Target, the molybdopterin synthase sulfur carrier subunit from Actinomycetota: MAQVHFSAGLRELTEGLAQVEVDASTVRGLITALDEMFPGVGDRLSEASSVAIDGEIFTDAEYEPVSENSEVHFLDIFQGG

Starting binder, a minibinder of 89 residues: DSKEKLQRRKNIINFLFQQAKKNRGYVLGYFEQLLDYVDLIPEEKLVDEKEIKEYKKFLEDEFERAKKEGDTSGLMPAFEKFHNWIMKQ

Backbone model:
Amino acid sequence: MAQVHFSAGLRELTEGLAQVEVDASTVRGLITALDEMFPGVGDRLSEASSVAIDGEIFTDAEYEPVSENSEVHFLDIFQGG
Amino acid sequence: DSKEKLQRRKNIINFLFQQAKKNRGYVLGYFEQLLDYVDLIPEEKLVDEKEIKEYKKFLEDEFERAKKEGDTSGLMPAFEKFHNWIMKQ
């Protein structure tokens, strides 16, 4: 299972959890599974996050593969306005 | 493993730093995320434990002062000071 980490700003949507383990093969699959666990988080992760997968940063990561035991970090991105 | 984890944290810290530089109006939010990643740095074997603890305290104090006083002008200089140090580790 992938180990998923949430930044502090995201934890209000994950019941305060800093990390969870999720079984998925892509970032899209991770987000779908996370939204099932924490309804509403999927929109936030899809709209305003960059993703670090094993230390590599992706700003458009939807289709990026995720390995078993991957370390995944969702990072809040603020820009514009 | 610890070396790999340090490099992963440095990559994220550098990304957050570059985003904060580009988006100065959002420095508070990027600085808050910086504090998360400082907590995840392996302390005992790859960086000097005393130095990282002093940096953590420094960064936390600057973050709390900025929130309390509504003045974020010190956050980018503090972020840059830490970024310059951690990237050399």
């Amino acid at each position: 299972m992938a180990q998923v980490h949430f930044s502090a700003g995201l934890r209000e949507l994950t019941e305060g959890l800093a990390q969870v383990e999720v079984d998925a093969s892509t970032v899209r699959g991770l987000i779908t599974a996370l939204d099932e666990m924490f309804p509403g988080v999927g929109d936030r992760l899809s709209e305003a996050s960059s993703v670090a997968i094993d230390g590599e940063i992706f700003t458009d990561a939807e289709y990026e593969p995720v390995s078993e035991n991957s370390e995944v970090h969702f990072l809040d991105i603020f820009q514009g306005g | 493993d610890s070396k790999e984890k340090l490099q992963r944290r440095k990559n994220i810290i550098n990304f957050l730093f570059q985003q904060a530089k580009k988006n100065r109006g959002y420095v508070l939010g990027y600085f808050e995320q910086l504090l998360d990643y400082v907590d995840l740095i392996p302390e005992e074997k790859l960086v000097d434990e005393k130095e990282i603890k002093e940096y953590k305290k420094f960064l936390e104090d600057e973050f709390e002062r900025a929130k309390k006083e509504g003045d974020t002008s010190g956050l980018m200089p503090a972020f840059e000071k830490f970024h310059n140090w951690i990237m050399k580790q």

The site spans the target's strand residues S50, A52, I57, E71, H73 and L75, the loops carrying D54, G55 and D76 to G80, and a helix bearing A8 and R11. The binder meets it mainly with helices 1 and 2. Every structure and outcome here is inferred by computation, and none is measured. Each step is compared with the parent, the best design up to that point.

## Step 1: E32M

Q: Should I worry about what E32M might do to binding?

A: Yes, binding is predicted to worsen. E32, in the binder's helix 2, rests against target A8, whereas methionine finds no stable partner. A greasier side chain apparently offers little here. The parent stays.

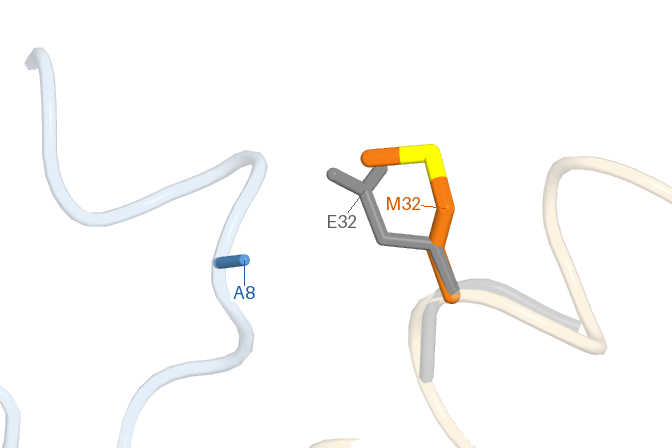
E32M beside target A8, with the old side chain gray, the new one orange and target residues blue. Each close-up shows one of several predicted models, with close polar atoms joined by dashes; the text follows the consensus of the predictions, so the two can differ.

## Step 2: R8L and F15S

Q: What do R8L and F15S do to binding?

A: They are predicted to impair it severely, and are dropped. In the parent's helix 1, R8 forms salt bridges with target D54 and E71, while F15 covers target S50, I57, L75 and I77. The variant cannot be placed reliably. Serine is probably too small and polar for that largely hydrophobic patch, but the two effects cannot be separated.

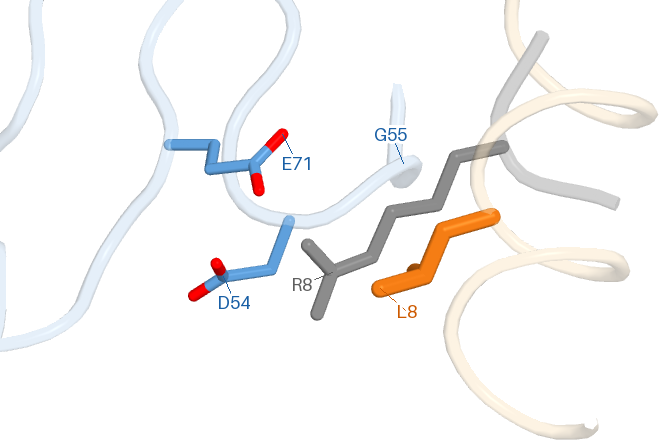
R8L with target D54, G55 and E71.

## Step 3: R9H and Q33K

Q: Are R9H and Q33K an upgrade over the parent?

A: No, they are a large predicted downgrade, and are not kept. In helix 1, histidine loses R9's salt bridge to target E71. In helix 2, lysine gives up Q33's hydrogen bond to the backbone of target D76 and bonds to that of F74 instead. Binder I12 and F15 also lose some packing, so the disturbance spreads beyond the substituted positions.

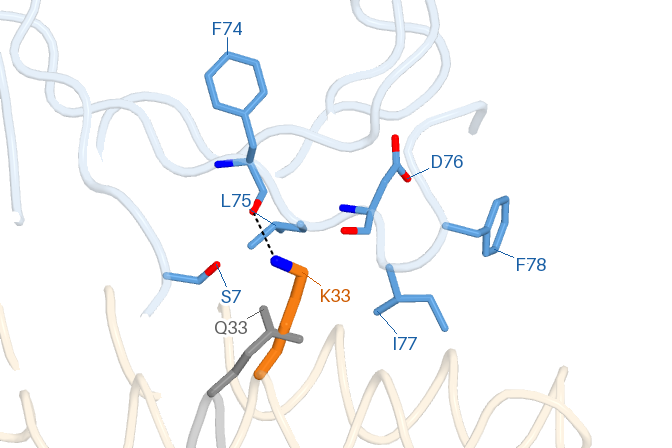
Q33K with target S7 and F74 to F78.

## Step 4: I12L and G29Y

Q: Do I12L and G29Y improve binding?

A: No, they make predicted binding much worse, leaving no trustworthy arrangement of the complex. In the parent, I12 of helix 1 nestles against target A52, H73 and L75, and G29 of helix 2 just grazes target F78. Leucine's different branching might fit poorly, or tyrosine might crowd a spot that held no side chain. The parent stays.

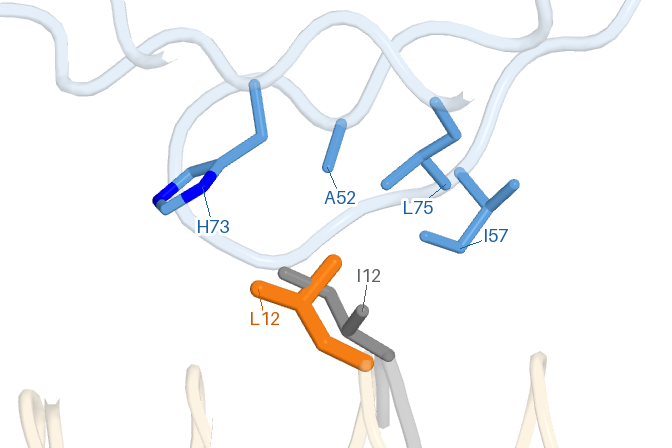
I12L with target A52, I57, H73 and L75.

## Step 5: N23S

Q: How would binding shift if the binder took on N23S?

A: It is predicted to strengthen. N23, at the end of helix 1, only brushes target F78 to G80, and serine makes no lasting contact. The change shows in the neighbouring binder loop, where Y26 leaves those residues and V27 settles against target F78. The smaller side chain may let this loop sit more comfortably. N23S is carried forward.

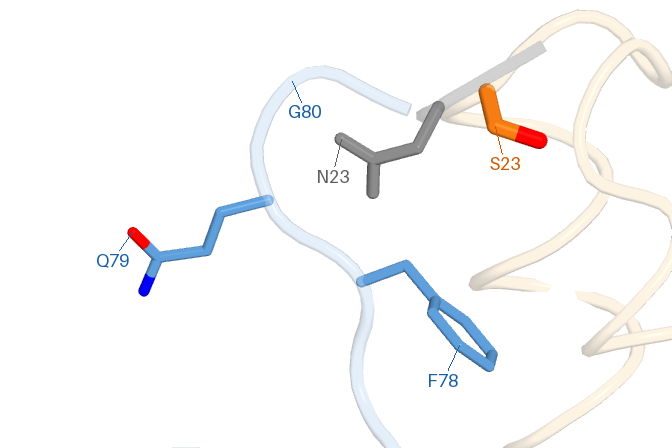
N23S with target F78, Q79 and G80.

## Step 6: E4A

Q: Is E4A any cause for concern?

A: Yes, predicted binding weakens. Neither glutamate nor alanine holds a target contact from this early position in helix 1. Far away, binder Y26 returns to target F78 and Q79 while V27 lets go of F78, but the contacts do not explain why. The parent stays.

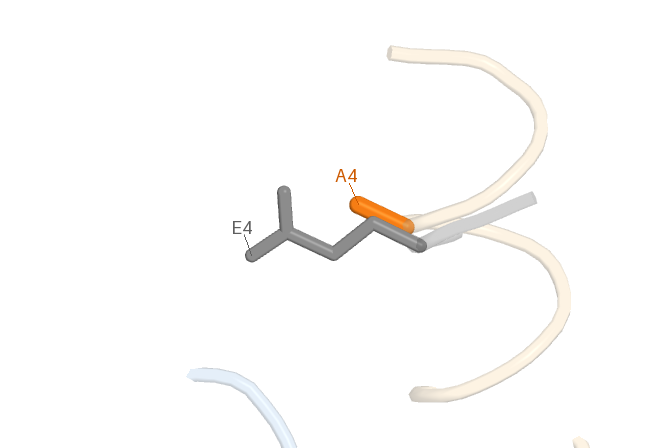
E4A, with no target residue near enough to draw.

## Step 7: Y30M

Q: What effect does Y30M have on binding?

A: It is predicted to impair it greatly, and is discarded. Y30, in helix 2, lies against target I77 and F78 and hydrogen-bonds to the F78 backbone. Methionine touches both residues but cannot supply that bond. Hydrophobic contact alone seems insufficient, with tyrosine's hydroxyl, its rigid ring or both doing the extra work.

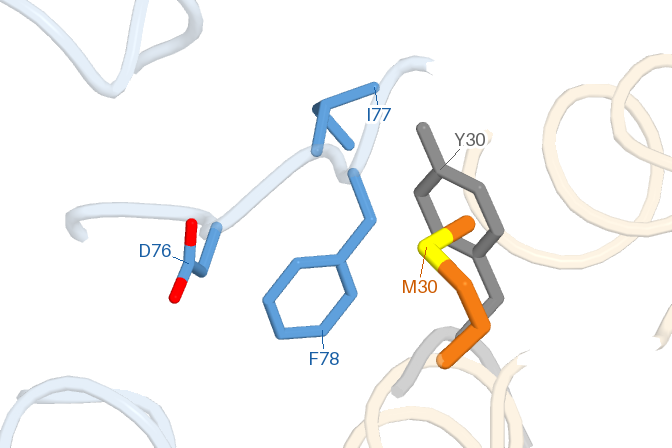
Y30M with target D76, I77 and F78.

## Step 8: R9E and Y30I

Q: Are R9E and Y30I a step up from the parent?

A: No, they are a steep predicted step down. Glutamate removes the salt bridge to target E71 and puts a like charge in its place. Isoleucine, shorter than tyrosine, scarcely reaches target I77 and makes no bond to F78, which binder V27 also leaves. Either substitution could contribute, and neither is kept.

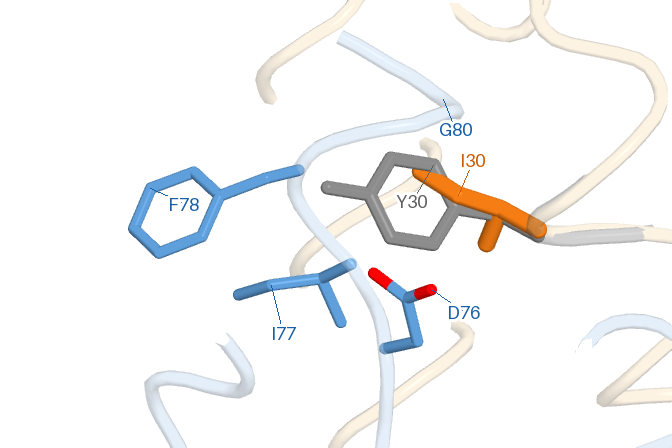
Y30I with target D76, I77, F78 and G80.

## Step 9: D39K

Q: Does D39K improve binding?

A: No, it is predicted to be roughly neutral. Position 39 in helix 2 has no persistent target contact as either aspartate or lysine, which probably explains why reversing its charge matters so little. The parent stays.

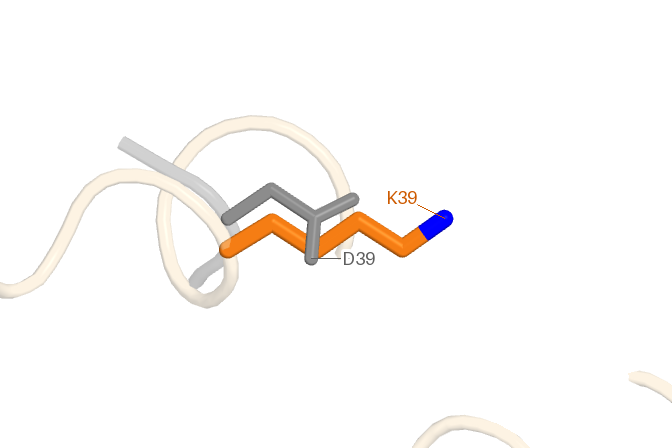
D39K, with no target residue near enough to draw.

## Step 10: N11Y and E32L

Q: How would binding change with N11Y and E32L?

A: It is predicted to weaken sharply, with no dependable placement on the target. In the parent, N11 of helix 1 hydrogen-bonds to the backbone of target G55, and E32 touches target A8. Tyrosine may be too bulky so near the backbone, and leucine echoes the hydrophobic swap of step 1. Their shares are unknown, and both are dropped.

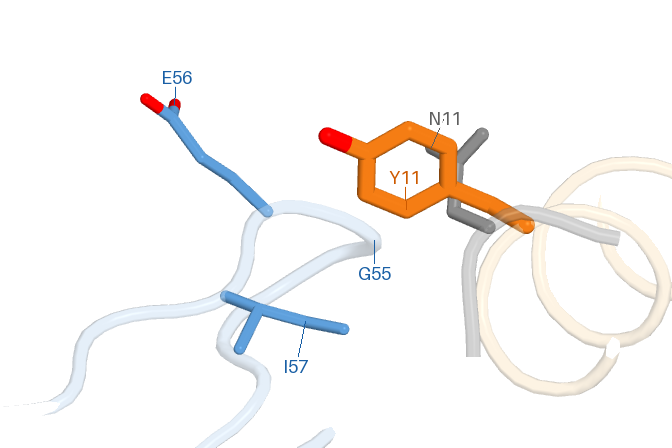
N11Y with target G55, E56 and I57.

## Step 11: R8Y and Y30G

Q: Should I be uneasy about R8Y and Y30G?

A: Yes, binding is predicted to worsen considerably. Y8 trades arginine's salt bridges for broad packing and hydrogen bonds to the backbone of target A52, D54 and E71. However, G30 loses tyrosine's hold on target I77 and F78, the binder shifts, and its I12 leaves target L75. New contacts at one end apparently do not offset these losses. The parent stays.

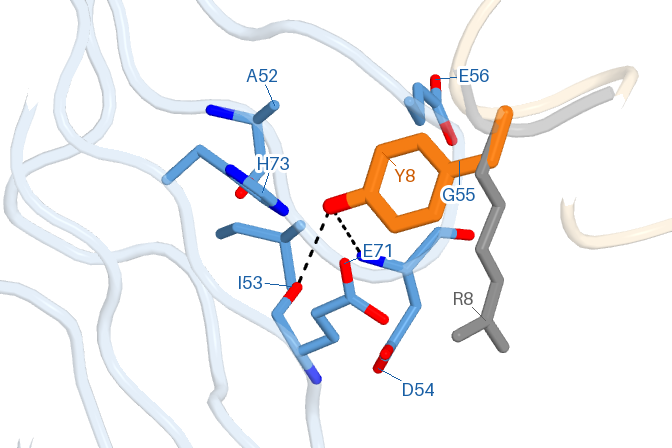
R8Y with target A52 to E56, E71 and H73.

## Step 12: Q33L

Q: What does Q33L do to binding?

A: It is predicted to impair it badly, and is not kept. Leucine touches target D76 and I77 but lacks the amide that bonds glutamine to the D76 backbone. Binder Y30 also loses its bond to target F78, while binder F15 and V27 lose packing. Q33 therefore seems to hold this target loop in register for its neighbours.

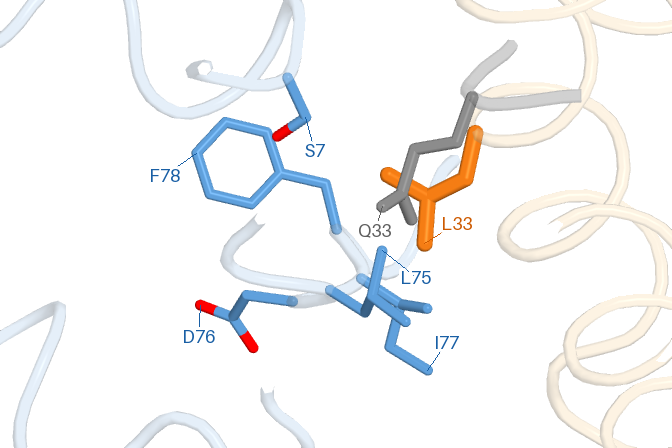
Q33L with target S7 and L75 to F78.

## Step 13: R8S and Y37L

Q: Are R8S and Y37L an upgrade over the parent?

A: Yes, they are a predicted upgrade, and both are carried forward. Serine gives up R8's salt bridges but hydrogen-bonds to the backbone of target D54. In helix 2, leucine still packs against target H73, without Y37's hydrogen bond to it or contact with L75. Binder L40 now reaches target H5, and binder N11 touches target G55 without bonding. Smaller side chains may let the helices seat better, though neither substitution can be credited alone.

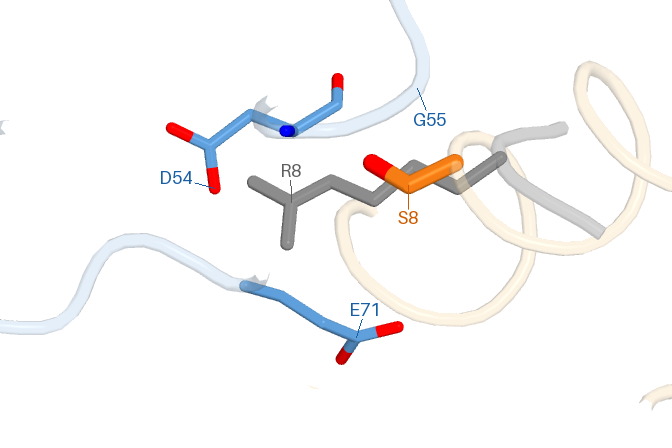
R8S with target D54, G55 and E71.

## Step 14: F63Y

Q: Does F63Y improve binding?

A: No, it makes predicted binding worse. Position 63, in helix 3, has no regular target contact before or after. Yet binder S8 moves from target D54 to the G55 backbone, N11 bonds there too, and Y26 replaces V27 on target F78. The added hydroxyl might disturb the binder's own packing. The parent stays.

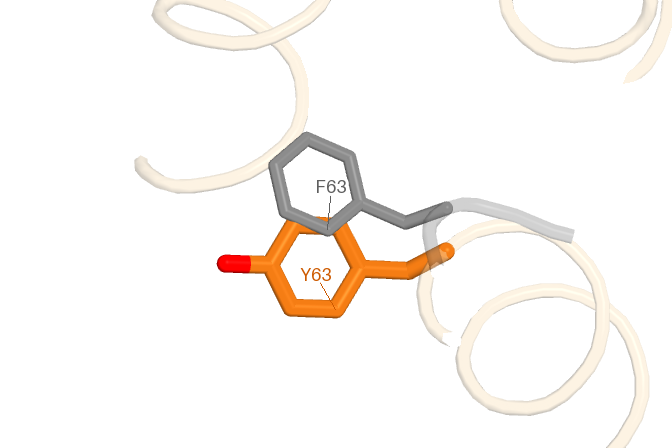
F63Y, with no target residue near enough to draw.

## Step 15: G29E and K81E

Q: How would binding shift if the binder took on G29E and K81E?

A: It is expected to weaken, so neither is kept. E29 packs against target F78, which glycine hardly touched, but binder V27 loses that contact and S8 again moves from target D54 to G55. Position 81, in helix 4, stays out of contact. Glutamate may be a poorer partner than valine for an aromatic ring, although an indirect effect of K81E remains possible.

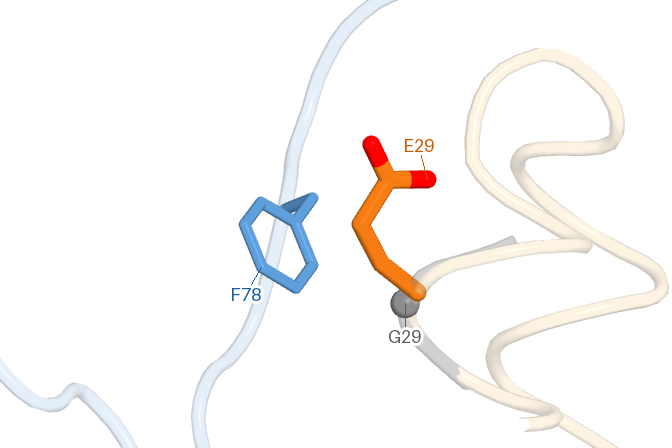
G29E with target F78.

## Step 16: R24P and P42S

Q: Should R24P and P42S worry me?

A: Yes, predicted binding falls steeply. Both lie in binder loops, without stable target contacts in either form. The interface rearranges as in step 14, which does not explain the size of the drop. Proline restricts the backbone, so adding one and removing another may alter how the helices are presented. The parent stays.

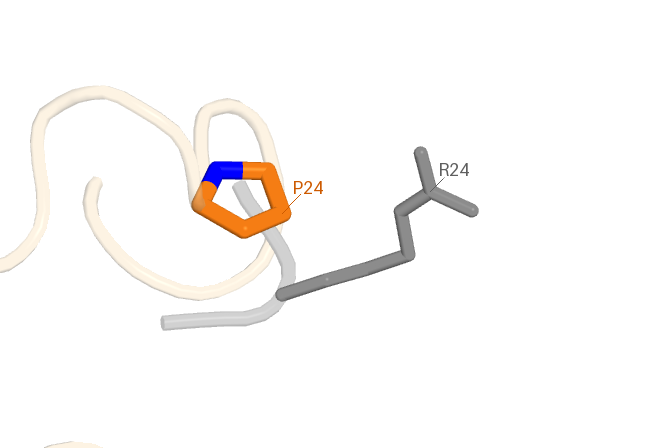
R24P, with no target residue near enough to draw.

## Step 17: R9A and D36L

Q: What do R9A and D36L do to binding?

A: They are predicted to impair it heavily, and are dropped. Alanine loses the salt bridge to target E71. In helix 2, leucine packs against target A8 and R11 but cannot replace D36's salt bridge to R11. The binder shifts and its F15 leaves target I77, suggesting that these charge pairs help to position it.

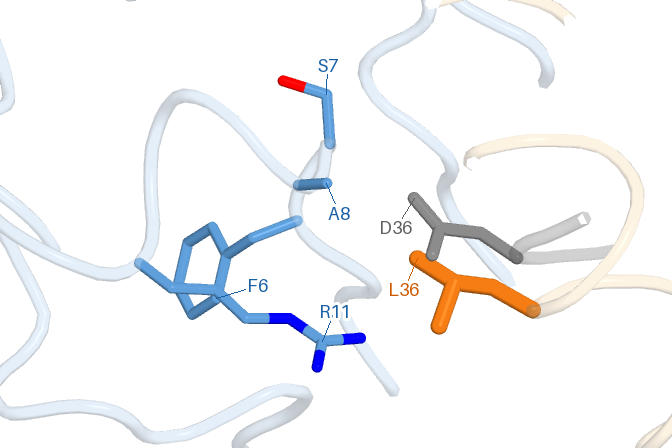
D36L with target F6, S7, A8 and R11.

## What this target wants

The best design carries R8S, N23S and Y37L. It is predicted to bind far better than the start, and its interface is modelled with confidence.

Final binder: DSKEKLQSRKNIINFLFQQAKKSRGYVLGYFEQLLDLVDLIPEEKLVDEKEIKEYKKFLEDEFERAKKEGDTSGLMPAFEKFHNWIMKQ

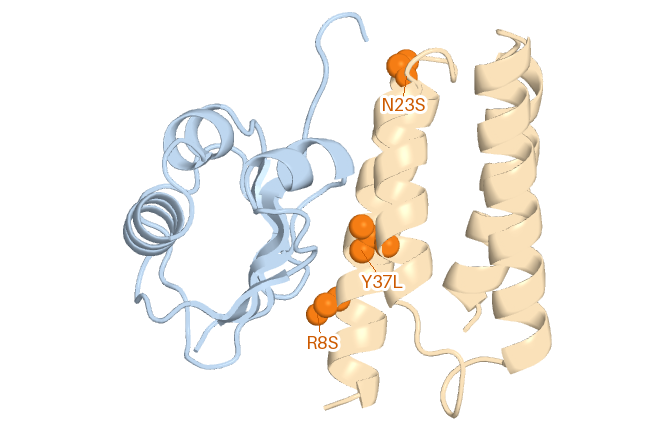
The final complex, with the target pale blue, the binder pale orange and side chains that differ from the start as orange spheres.

The predictions favor a hydrophobic centre, with binder I12 and F15 covering the target surface around A52, I57 and L75, though neither was changed alone. The clearest preferences are for tyrosine at binder position 30 and glutamine at 33, which combine packing with hydrogen bonds to the backbone of target F78 and D76.

At the edges, they favor binder E32 against target A8, and small S23 with V27 on target F78. Binder S8 at target D54 and L37 on target H73 are favored as a pair, with L40 reaching target H5. Opposite charges, binder R9 facing target E71 and binder D36 facing target R11, look worth keeping, although the evidence comes only from paired substitutions.

The predictions argue against replacing the polar groups at binder positions 30, 32 and 33 with purely hydrophobic ones. They also caution against bulk at 11 or 29 and proline changes in the loops, each tried only in pairs. Even positions away from the target deserve care, since several changes there weaken predicted binding.